Q: The target is a carrier domain-containing protein from Hyphomicrobiales.

Target sequence: MVQAHPTSLATPPDTRADTLSEALTRILGGILAAKGGLPDDVDLSTATFTSLDFNSVDYLEFVLNAEADLNLDIPDEAVLDPSLCSVATWAAWLAAHADELATPAIGSAGA

Starting minibinder: SSLSRLETLRRIAEYLIRKVERILETYPDEEARERLREIKEFLKQIIEALEYMEERGDDDPEELAALASALASLFDALEAIMEELA

Here is the predicted structure of the unmutated complex.
């Protein structure tokens, strides 16, 4: 697949949301494939999780994979926010909050 | 995404415990703490059950489904508590 994309969110916000949407769509697709296959005729980036037969456990797997793949510490209020109901809404939210969520970069002194 | 169902559930339970512990540090109200502590105890019981299944190599689908349902219920309960506190 692609070389490791930098986990830095230094790109412009609209481009950042697109990049995040691509990564989150891959995570969602992986979870759905493991459950029985990807749905046809569905845009995974915009579909709501509830429209995908996505239970609370699947949702938490999505969040865990996003934290790991994007090297983020997602706050509890975002995990529990019902408006974050799709890849698109998650990507937009993450793009808007990137500065708050970044863990210390590689090379933190004294870490 | 390629994780076995058992490994997925264990990671989720561990994640929820960490989130409950962070909330407990933020919300010192004694009534809220007691309710959150009960959720944490149930999460620990689920982790113990999952570890026991892993150790035995026992992948009974009915038991895994029951544990997944319990995790979903605990997440829903956590959501409800957080909405009341907001």
């Amino acid at each position: 697949m692609v070389q490791a994309h930098p986990t830095s969110l230094a790109t412009p916000p609209d481009t950042r949301a697109d990049t995040l949407s691509e990564a989150l769509t891959r995570i969602l697709g992986g979870i759905l494939a493991a459950k029985g296959g990807l749905p046809d005729d569905v845009d995974l980036s915009t579909a709501t999780f509830t429209s995908l037969d996505f239970n609370s456990v699947d949702y938490l797997e999505f969040v865990l994979n996003a934290e790991a793949d994007l090297n983020l510490d997602i706050p509890d209020e975002a995990v529990l926010d019902p408006s974050l109901c799709s890849v698109a809404t998650w990507a937009a939210w993450l793009a808007a909050h990137a500065d708050e969520l970044a863990t210390p970069a590689i090379g933190s002194a004294g870490a | 995404s390629s994780l076995s169902r058992l490994e997925t559930l264990r990671r989720i339970a561990e994640y929820l415990i960490r989130k409950v512990e962070r909330i407990l540090e933020t919300y010192p109200d004694e009534e809220a703490r007691e309710r959150l502590r009960e959720i944490k105890e149930f999460l620990k019981q689920i982790i113990e059950a999952l570890e026991y299944m892993e150790e035995r190599g026992d992948d009974d689908p009915e038991e895994l489904a029951a544990l997944a349902s319990a995790l979903a219920s605990l997440f829903d309960a956590l959501e409800a508590i957080m909405e009341e506190l907001a």

A: All structures and outcomes here are computed predictions, and none has been tested by experiment.

Q: The first step is S1H with R11E. The binder's Ser1 grazes the target's Gly30, Ile31, Glu61 and Asn65, while its Arg11, on helix 1, brushes Leu64 and Asn65. Does this variant lose affinity for the target?

A: No, predicted affinity is about the same, and the starting design stays the running best. His1 makes no lasting contact, and Glu11 still brushes the target's Leu64. The contacts given up were probably too faint to matter.

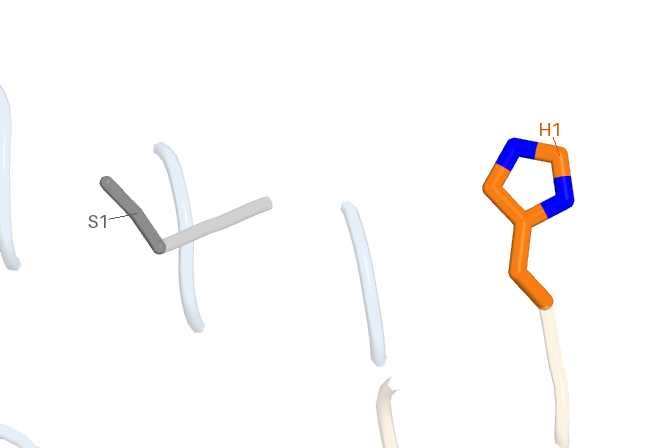
S1H, with no target residue near enough to draw; close-ups show old side chains in gray, new ones in orange and target residues in blue. Here and below, any dashes link polar atoms that lie close in one sampled model; the description keeps to bonds found in a majority of the models.

Q: S1V changes that same loop residue, and M82E replaces a helix 3 methionine resting on the target's Leu80. What's the pair likely to do to binding?

A: Likely diminish it. No reliable bound arrangement emerges, so the new contacts are unknown. A charged glutamate would be a poor partner for leucine, though its effect can't be separated from the valine's.

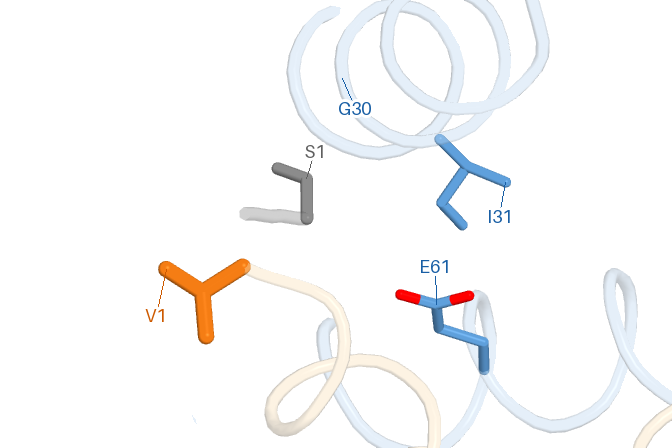
S1V beside the target's Gly30, Ile31 and Glu61.

Q: On helix 1, Arg5 grazes the target's Asp58 and Leu9 its Val57. Lys19 forms a salt bridge with the target's Asp76, which Arg22 just reaches. Weaker or stronger: the binder with R5Y, L9F, K19Y and R22M?

A: Weaker, by prediction, with no clear placement on the target. Removing three positive charges opposite an acidic surface may contribute, as may the added rings.

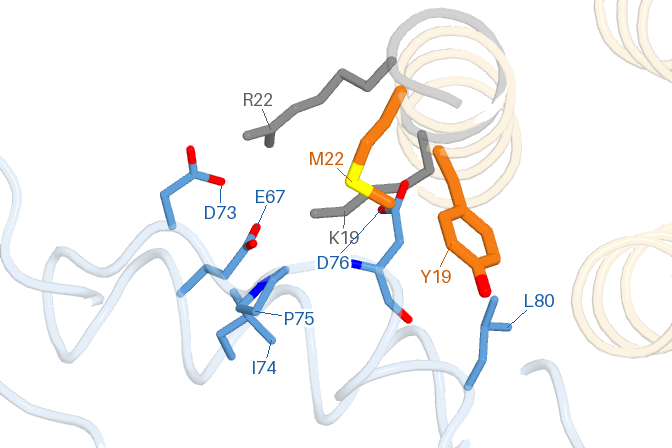
K19Y and R22M near the target's Glu67, Ile74 and Asp76.

Q: The binder's Leu16, on helix 1, lies against the target's Leu60. Does L16I help or hurt?

A: It helps predicted binding, and this becomes the running best. Ile16 keeps the Leu60 contact, and the binder's neighboring Tyr15 now meets the target's Val79. Isoleucine is just as hydrophobic but branches closer to the backbone, which may let the helix settle better against this nonpolar patch.

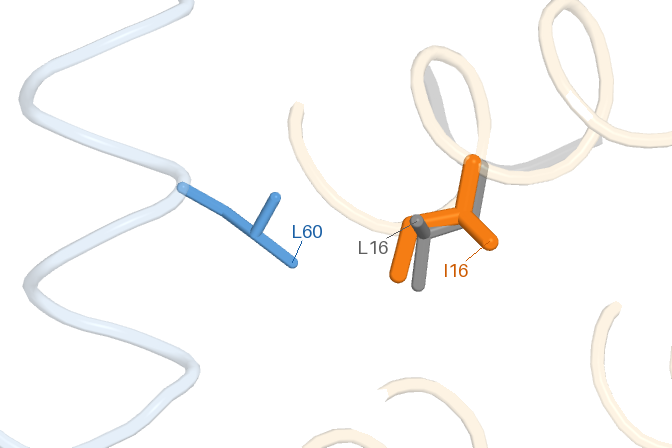
L16I beside the target's Leu60.

Q: With Ile16 in place, the next step combines T8I, L9F, A72Y and D76N. The binder's Thr8 rests on the target's Glu61, Leu9 grazes its Val57, and Ala72 skims its Ser56 and Val57. The binder's own Asp76 hydrogen-bonds to that serine. Might this variant be expected to bind more poorly?

A: Yes, far poorer binding is expected, and the complex has no dependable structure. Two new rings may crowd the target's Val57, and asparagine may weaken the bond to its Ser56, but no single cause is isolated.

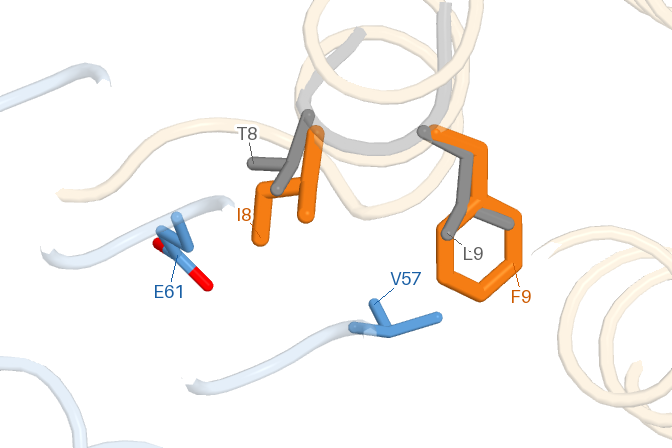
T8I and L9F beside the target's Val57 and Glu61.

Q: The binder's Thr8 and Arg11 lean on the target's Glu61 and Leu64, respectively, and Arg22 skims the target's Asp76. Phe75, on helix 3, nestles among the target's Ser56, Tyr59, Leu60, Val79 and Leu80. Does the variant with T8Y, R11W, R22K and F75L lose affinity?

A: Yes, a large loss is predicted, with no convincing docked position. Leucine probably fills the phenylalanine's hollow less completely, although the bulky additions to helix 1 could also be responsible.

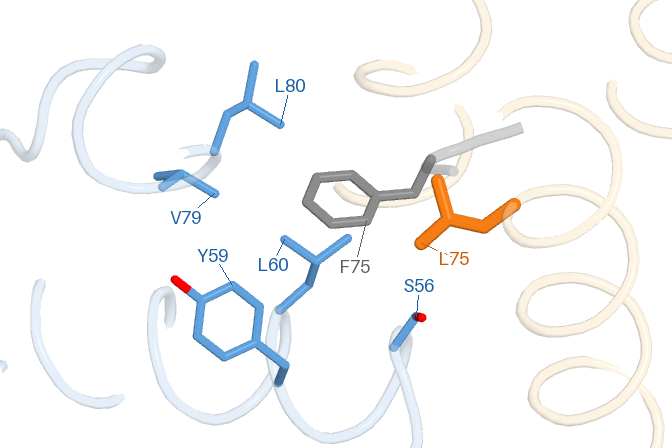
F75L among the target's Ser56, Tyr59, Leu60, Val79 and Leu80.

Q: The binder's Arg18 lightly touches the target's Glu67, and its Ala72 sits just off the target's Ser56 and Val57. What are R18K and A72N likely to do to binding?

A: Likely diminish it. Lys18 has no stable partner, while Asn72 meets the target's Asn55 and hydrogen-bonds to the backbone of its Ser56. Those added contacts don't explain the decline, but they show that a new hydrogen bond doesn't guarantee a better design.

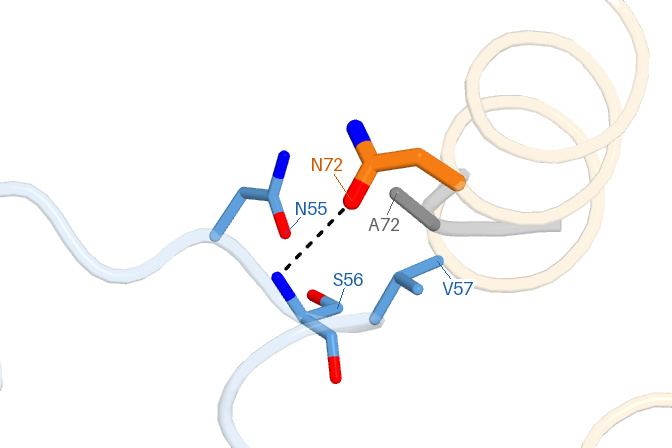
A72N beside the target's Asn55, Ser56 and Val57.

Q: The binder's Thr8 contacts the target's Glu61. Its Lys19 pairs with the target's Asp76 and hydrogen-bonds to the Ile74 backbone. Weaker or stronger: the binder with T8Y and K19N?

A: Much weaker in the prediction, with its placement uncertain. Asparagine is short and uncharged, so it can't reproduce the lysine's interactions, and tyrosine may be too large for position 8. Either could contribute.

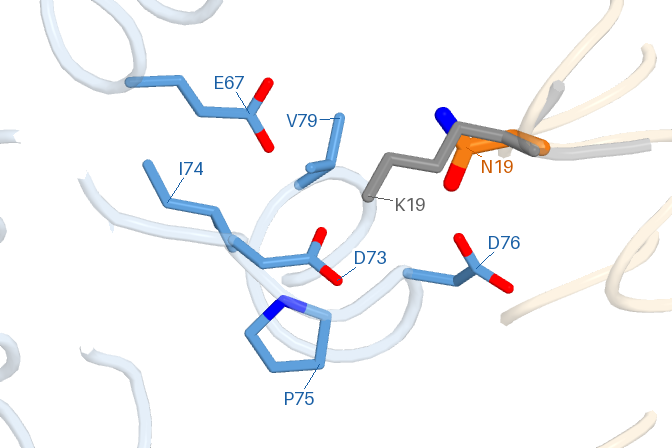
K19N near the target's Ile74, Asp76 and Val79.

Q: R18N, I23N, A68W and A72I all alter glancing contacts: the binder's Arg18 with the target's Glu67, Ile23 with its Asp76, Ala68 with its Val57, and Ala72 with its Ser56 and Val57. Do they help or hurt?

A: They hurt predicted binding badly, leaving no trustworthy complex. The two alanines may sit where there is little room to spare, and exchanging a nonpolar isoleucine for asparagine could unsettle helix 1.

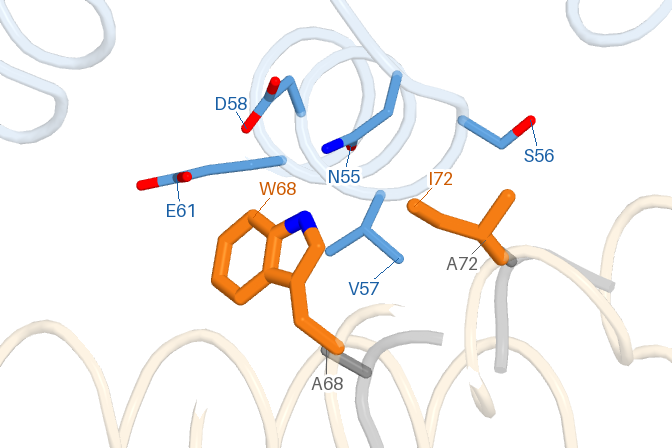
A72I and A68W near the target's Asn55, Ser56, Val57 and Asp58.

Q: Next come K19R, A68V, D76W and M82L. The binder's Lys19 engages the target's Ile74 and Asp76. On helix 3, Ala68 grazes the target's Val57, Asp76 bonds to its Ser56, and Met82 covers its Leu80. Might this variant be expected to bind more poorly?

A: Yes, poorer binding is expected. Arg19 keeps the salt bridge but drops the backbone bond, and Val68 presses on Val57. Trp76 finds no steady partner, Leu82 scarcely reaches Leu80, and the binder's Tyr15 leaves the target's Val79. The losses seem to outweigh the gain.

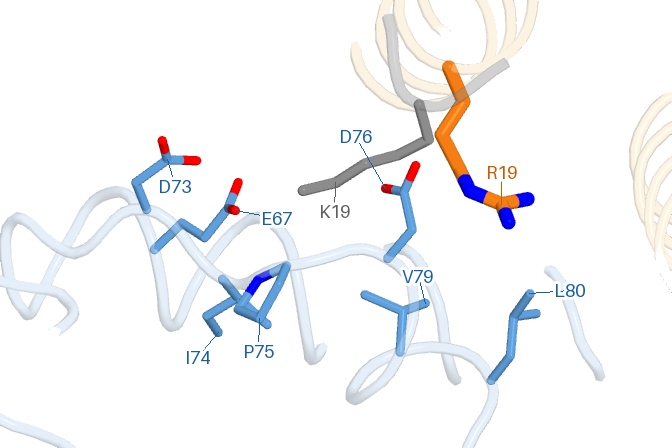
K19R near the target's Ile74, Asp76 and Val79.

Q: The binder's Arg11 lies along the target's Leu64. Does the R11V variant lose affinity?

A: Yes, predicted affinity falls sharply from this mutation alone, and no clear binding mode remains. Glutamate was tolerated here alongside S1H, before L16I, so positive charge may not be the key. Valine is short, branched and less suited to helices, and may fail to cover the leucine.

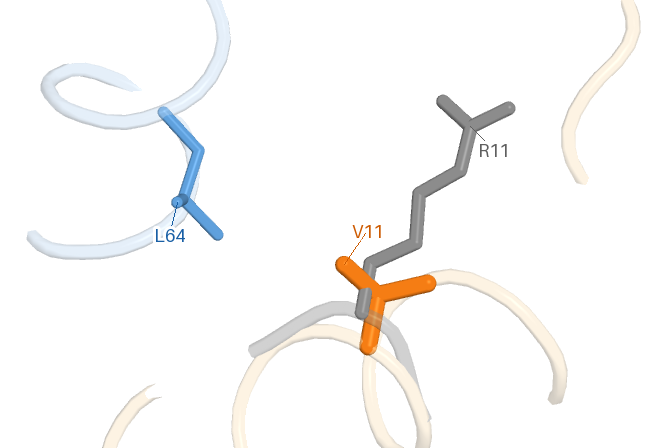
R11V beside the target's Leu64.

Q: R11V returns with R5Y, I12F and Y15H, all on helix 1. Arg5 skims the target's Val57 and Glu61, Ile12 sits against both of those and Leu60, and Tyr15 spans the target's Leu60, Leu64, Glu67 and Val79. What's this set likely to do to binding?

A: Likely diminish it greatly, and the binder can't be placed reliably. Since R11V is damaging by itself, this step says little about the other three mutations.

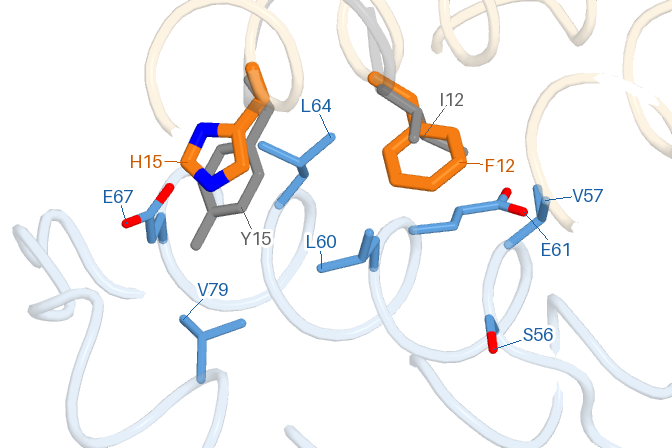
I12F and Y15H near the target's Val57, Leu60, Leu64 and Val79.

Q: Y15Q replaces that same broadly engaged tyrosine, and E79W replaces a helix 3 glutamate that just reaches the target's Leu80. Weaker or stronger: the binder with both?

A: Far weaker, as modelled, with no settled position on the target. Glutamine probably can't cover the nonpolar surface as the ring does, though the tryptophan's bulk may share the blame.

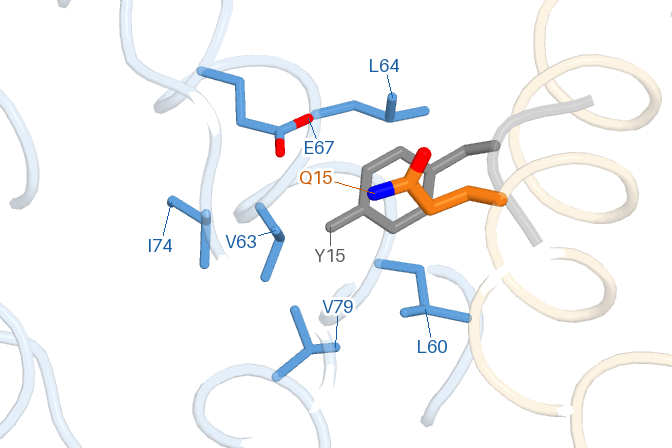
Y15Q near the target's Leu60, Leu64, Glu67 and Val79.

Q: The binder's Arg11 rests on the target's Leu64, and its Phe75 fills the hollow lined by Ser56, Tyr59, Leu60, Val79 and Leu80. Do R11F and F75I help or hurt?

A: They hurt severely in the prediction, and the binder shifts. Phe11 still meets Leu64, but Ile75 retains only Ser56. The binder's Tyr15 trades Leu60 and Val79 for a hydrogen bond to the target's Asp76, against which Lys19 no longer rests, and Ala72 picks up the target's Asn55. An underfilled hollow is a plausible cause, though F75I isn't isolated.

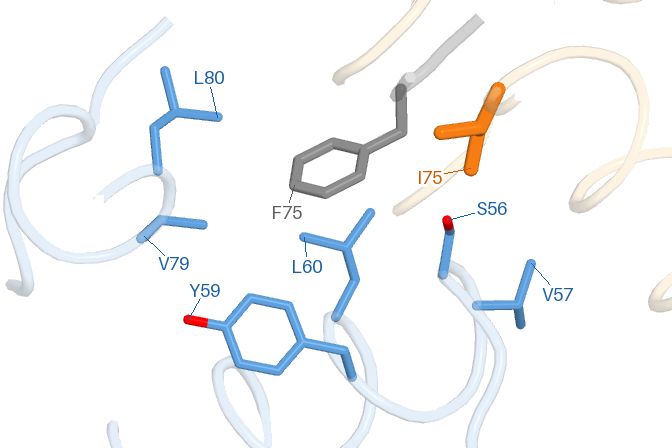
F75I among the target's Ser56, Tyr59, Leu60, Val79 and Leu80.

Q: On helix 3, Ala72 brushes the target's Ser56 and Val57, and Met82 lies on its Leu80. Might the variant with A72S and M82Y be expected to bind more poorly?

A: No, it should bind better, and both mutations join L16I in the running best. Tyr82 reaches the target's Glu77 as well as Leu80, while Ser72 touches as lightly as alanine did. The binder's Ile12 loses the target's Glu61. The ring's broader coverage may explain the gain, but the serine could contribute too.

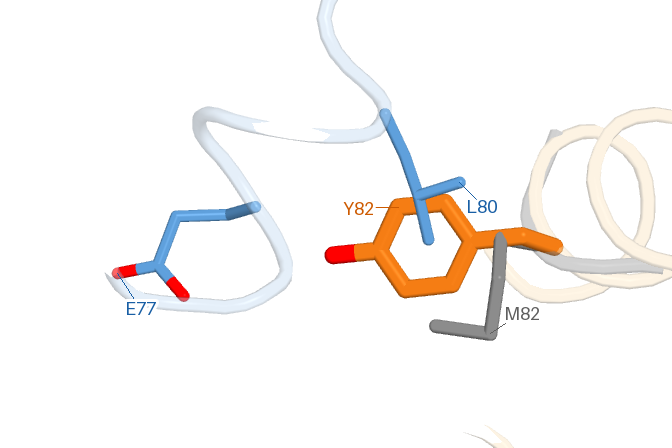
M82Y beside the target's Glu77 and Leu80.

Q: The next step is S4A, I12V, A32G and E79Q. The binder's Ser4 and Ala32, on helices 1 and 2, have no regular target contact. Its Ile12 meets the target's Val57 and Leu60, and its Glu79 meets Leu80. Does this variant lose affinity?

A: No, it gains predicted affinity, and all four mutations carry forward. Val12 keeps both partners, and Gln79 adds a hydrogen bond to the Leu80 backbone. The binder's Arg11 settles on the target's Leu64 and bonds to its Asn65, Tyr15 gains the target's Val63, and Lys19 loses its bond to the target's Ile74. Unlike a charged glutamate, glutamine can donate a hydrogen bond to a backbone carbonyl, which may be part of the benefit.

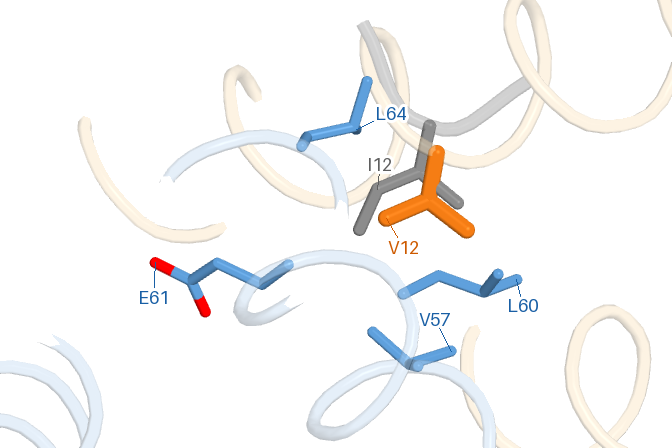
I12V beside the target's Val57, Leu60, Glu61 and Leu64.

Q: On helix 3, Leu71 leans on the target's Val57, and Phe75 still occupies its hollow. What are L71V and F75H likely to do to binding?

A: Likely diminish it a great deal. Val71 holds on to Val57, but His75 keeps only the target's Leu60. The binder's Tyr15 loses the target's Val63 and a hydrogen bond to its Glu67, and Lys19 loses its salt bridge. Histidine is probably too small and polar for the site. Every replacement of Phe75 has fared badly, though always alongside other mutations.

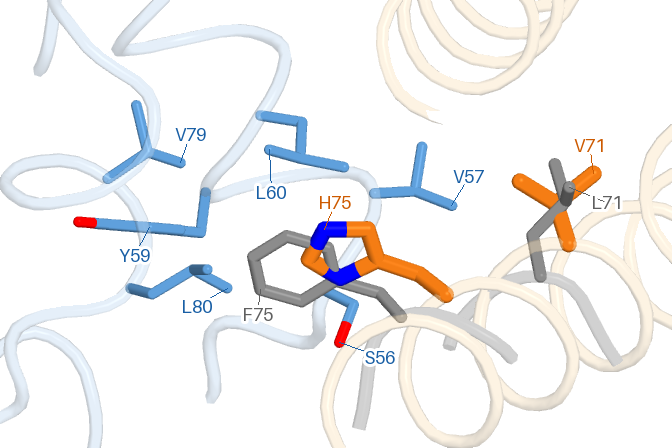
F75H and L71V near the target's Val57, Tyr59, Leu60 and Leu80.

Q: The binder's Lys19 touches the target's Val79 and forms a salt bridge with its Asp76, while Thr26, further along helix 1, has no steady partner. Do K19A and T26K help or hurt?

A: They help, by prediction, giving a new running best. Ala19 only grazes the target's Asp76, and Lys26 makes no lasting contact. The binder's Tyr15 now hydrogen-bonds to that aspartate, giving up Val63 and Glu67. The salt bridge thus appears dispensable: alanine may make room for the tyrosine, while Lys26 preserves the overall charge.

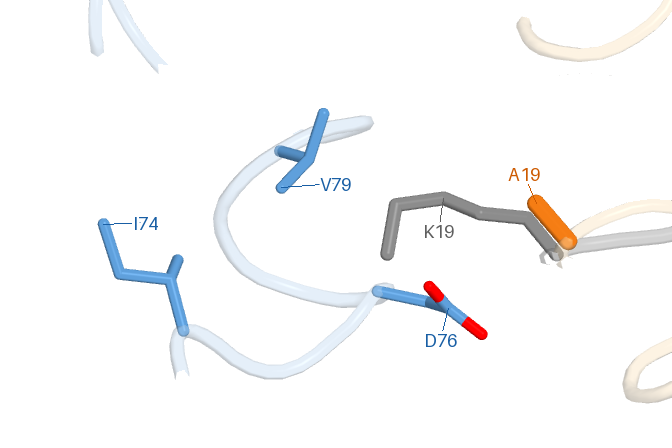
K19A beside the target's Ile74, Asp76 and Val79.

Q: Which design is best overall?

A: That one, which is predicted to bind far better than the start. It carries S4A, I12V, L16I, K19A, T26K, A32G, A72S, E79Q and M82Y.

Final sequence: SSLARLETLRRVAEYIIRAVERILEKYPDEEGRERLREIKEFLKQIIEALEYMEERGDDDPEELAALASALSSLFDALQAIYEELA

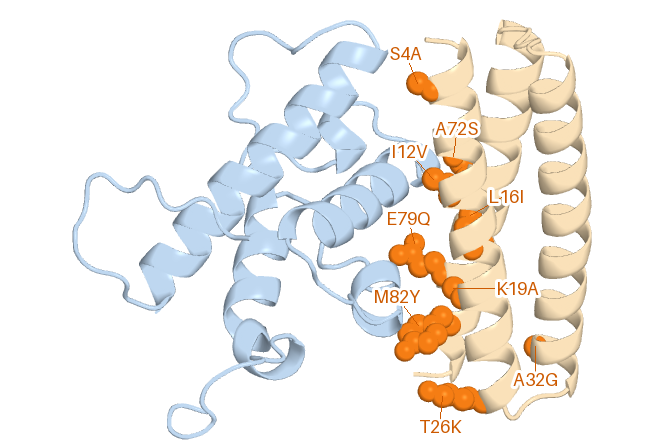
The final complex, with the target pale blue, the binder pale orange and side chains that differ from the start as orange spheres.

Q: What does this target want from a binder?

A: The predictions favor close nonpolar coverage of the target's Val57, Leu60, Leu64, Val79 and Leu80. The binder's aromatic Phe75 and Tyr15 anchor the interface, supported by aliphatic Val12, Ile16, Leu71 and Leu78. Tyr82 extends it to the target's Glu77, and the long side chain of Arg11 covers Leu64 while bonding to Asn65.

Around that center, they favor well-placed polar groups. The binder's Ser72 bonds to the backbone of the target's Ser56 and Val57, its Asp76 to Ser56, and its Gln79 to the Leu80 backbone. Tyr15 and Arg22 engage the target's Asp76, so position 19 can be small.

They disfavor valine at binder position 11. With less certainty, because those mutations came in groups, they also argue against replacing Phe75 or Tyr15, putting glutamate at position 82, or adding bulk at positions 8, 9 and 72.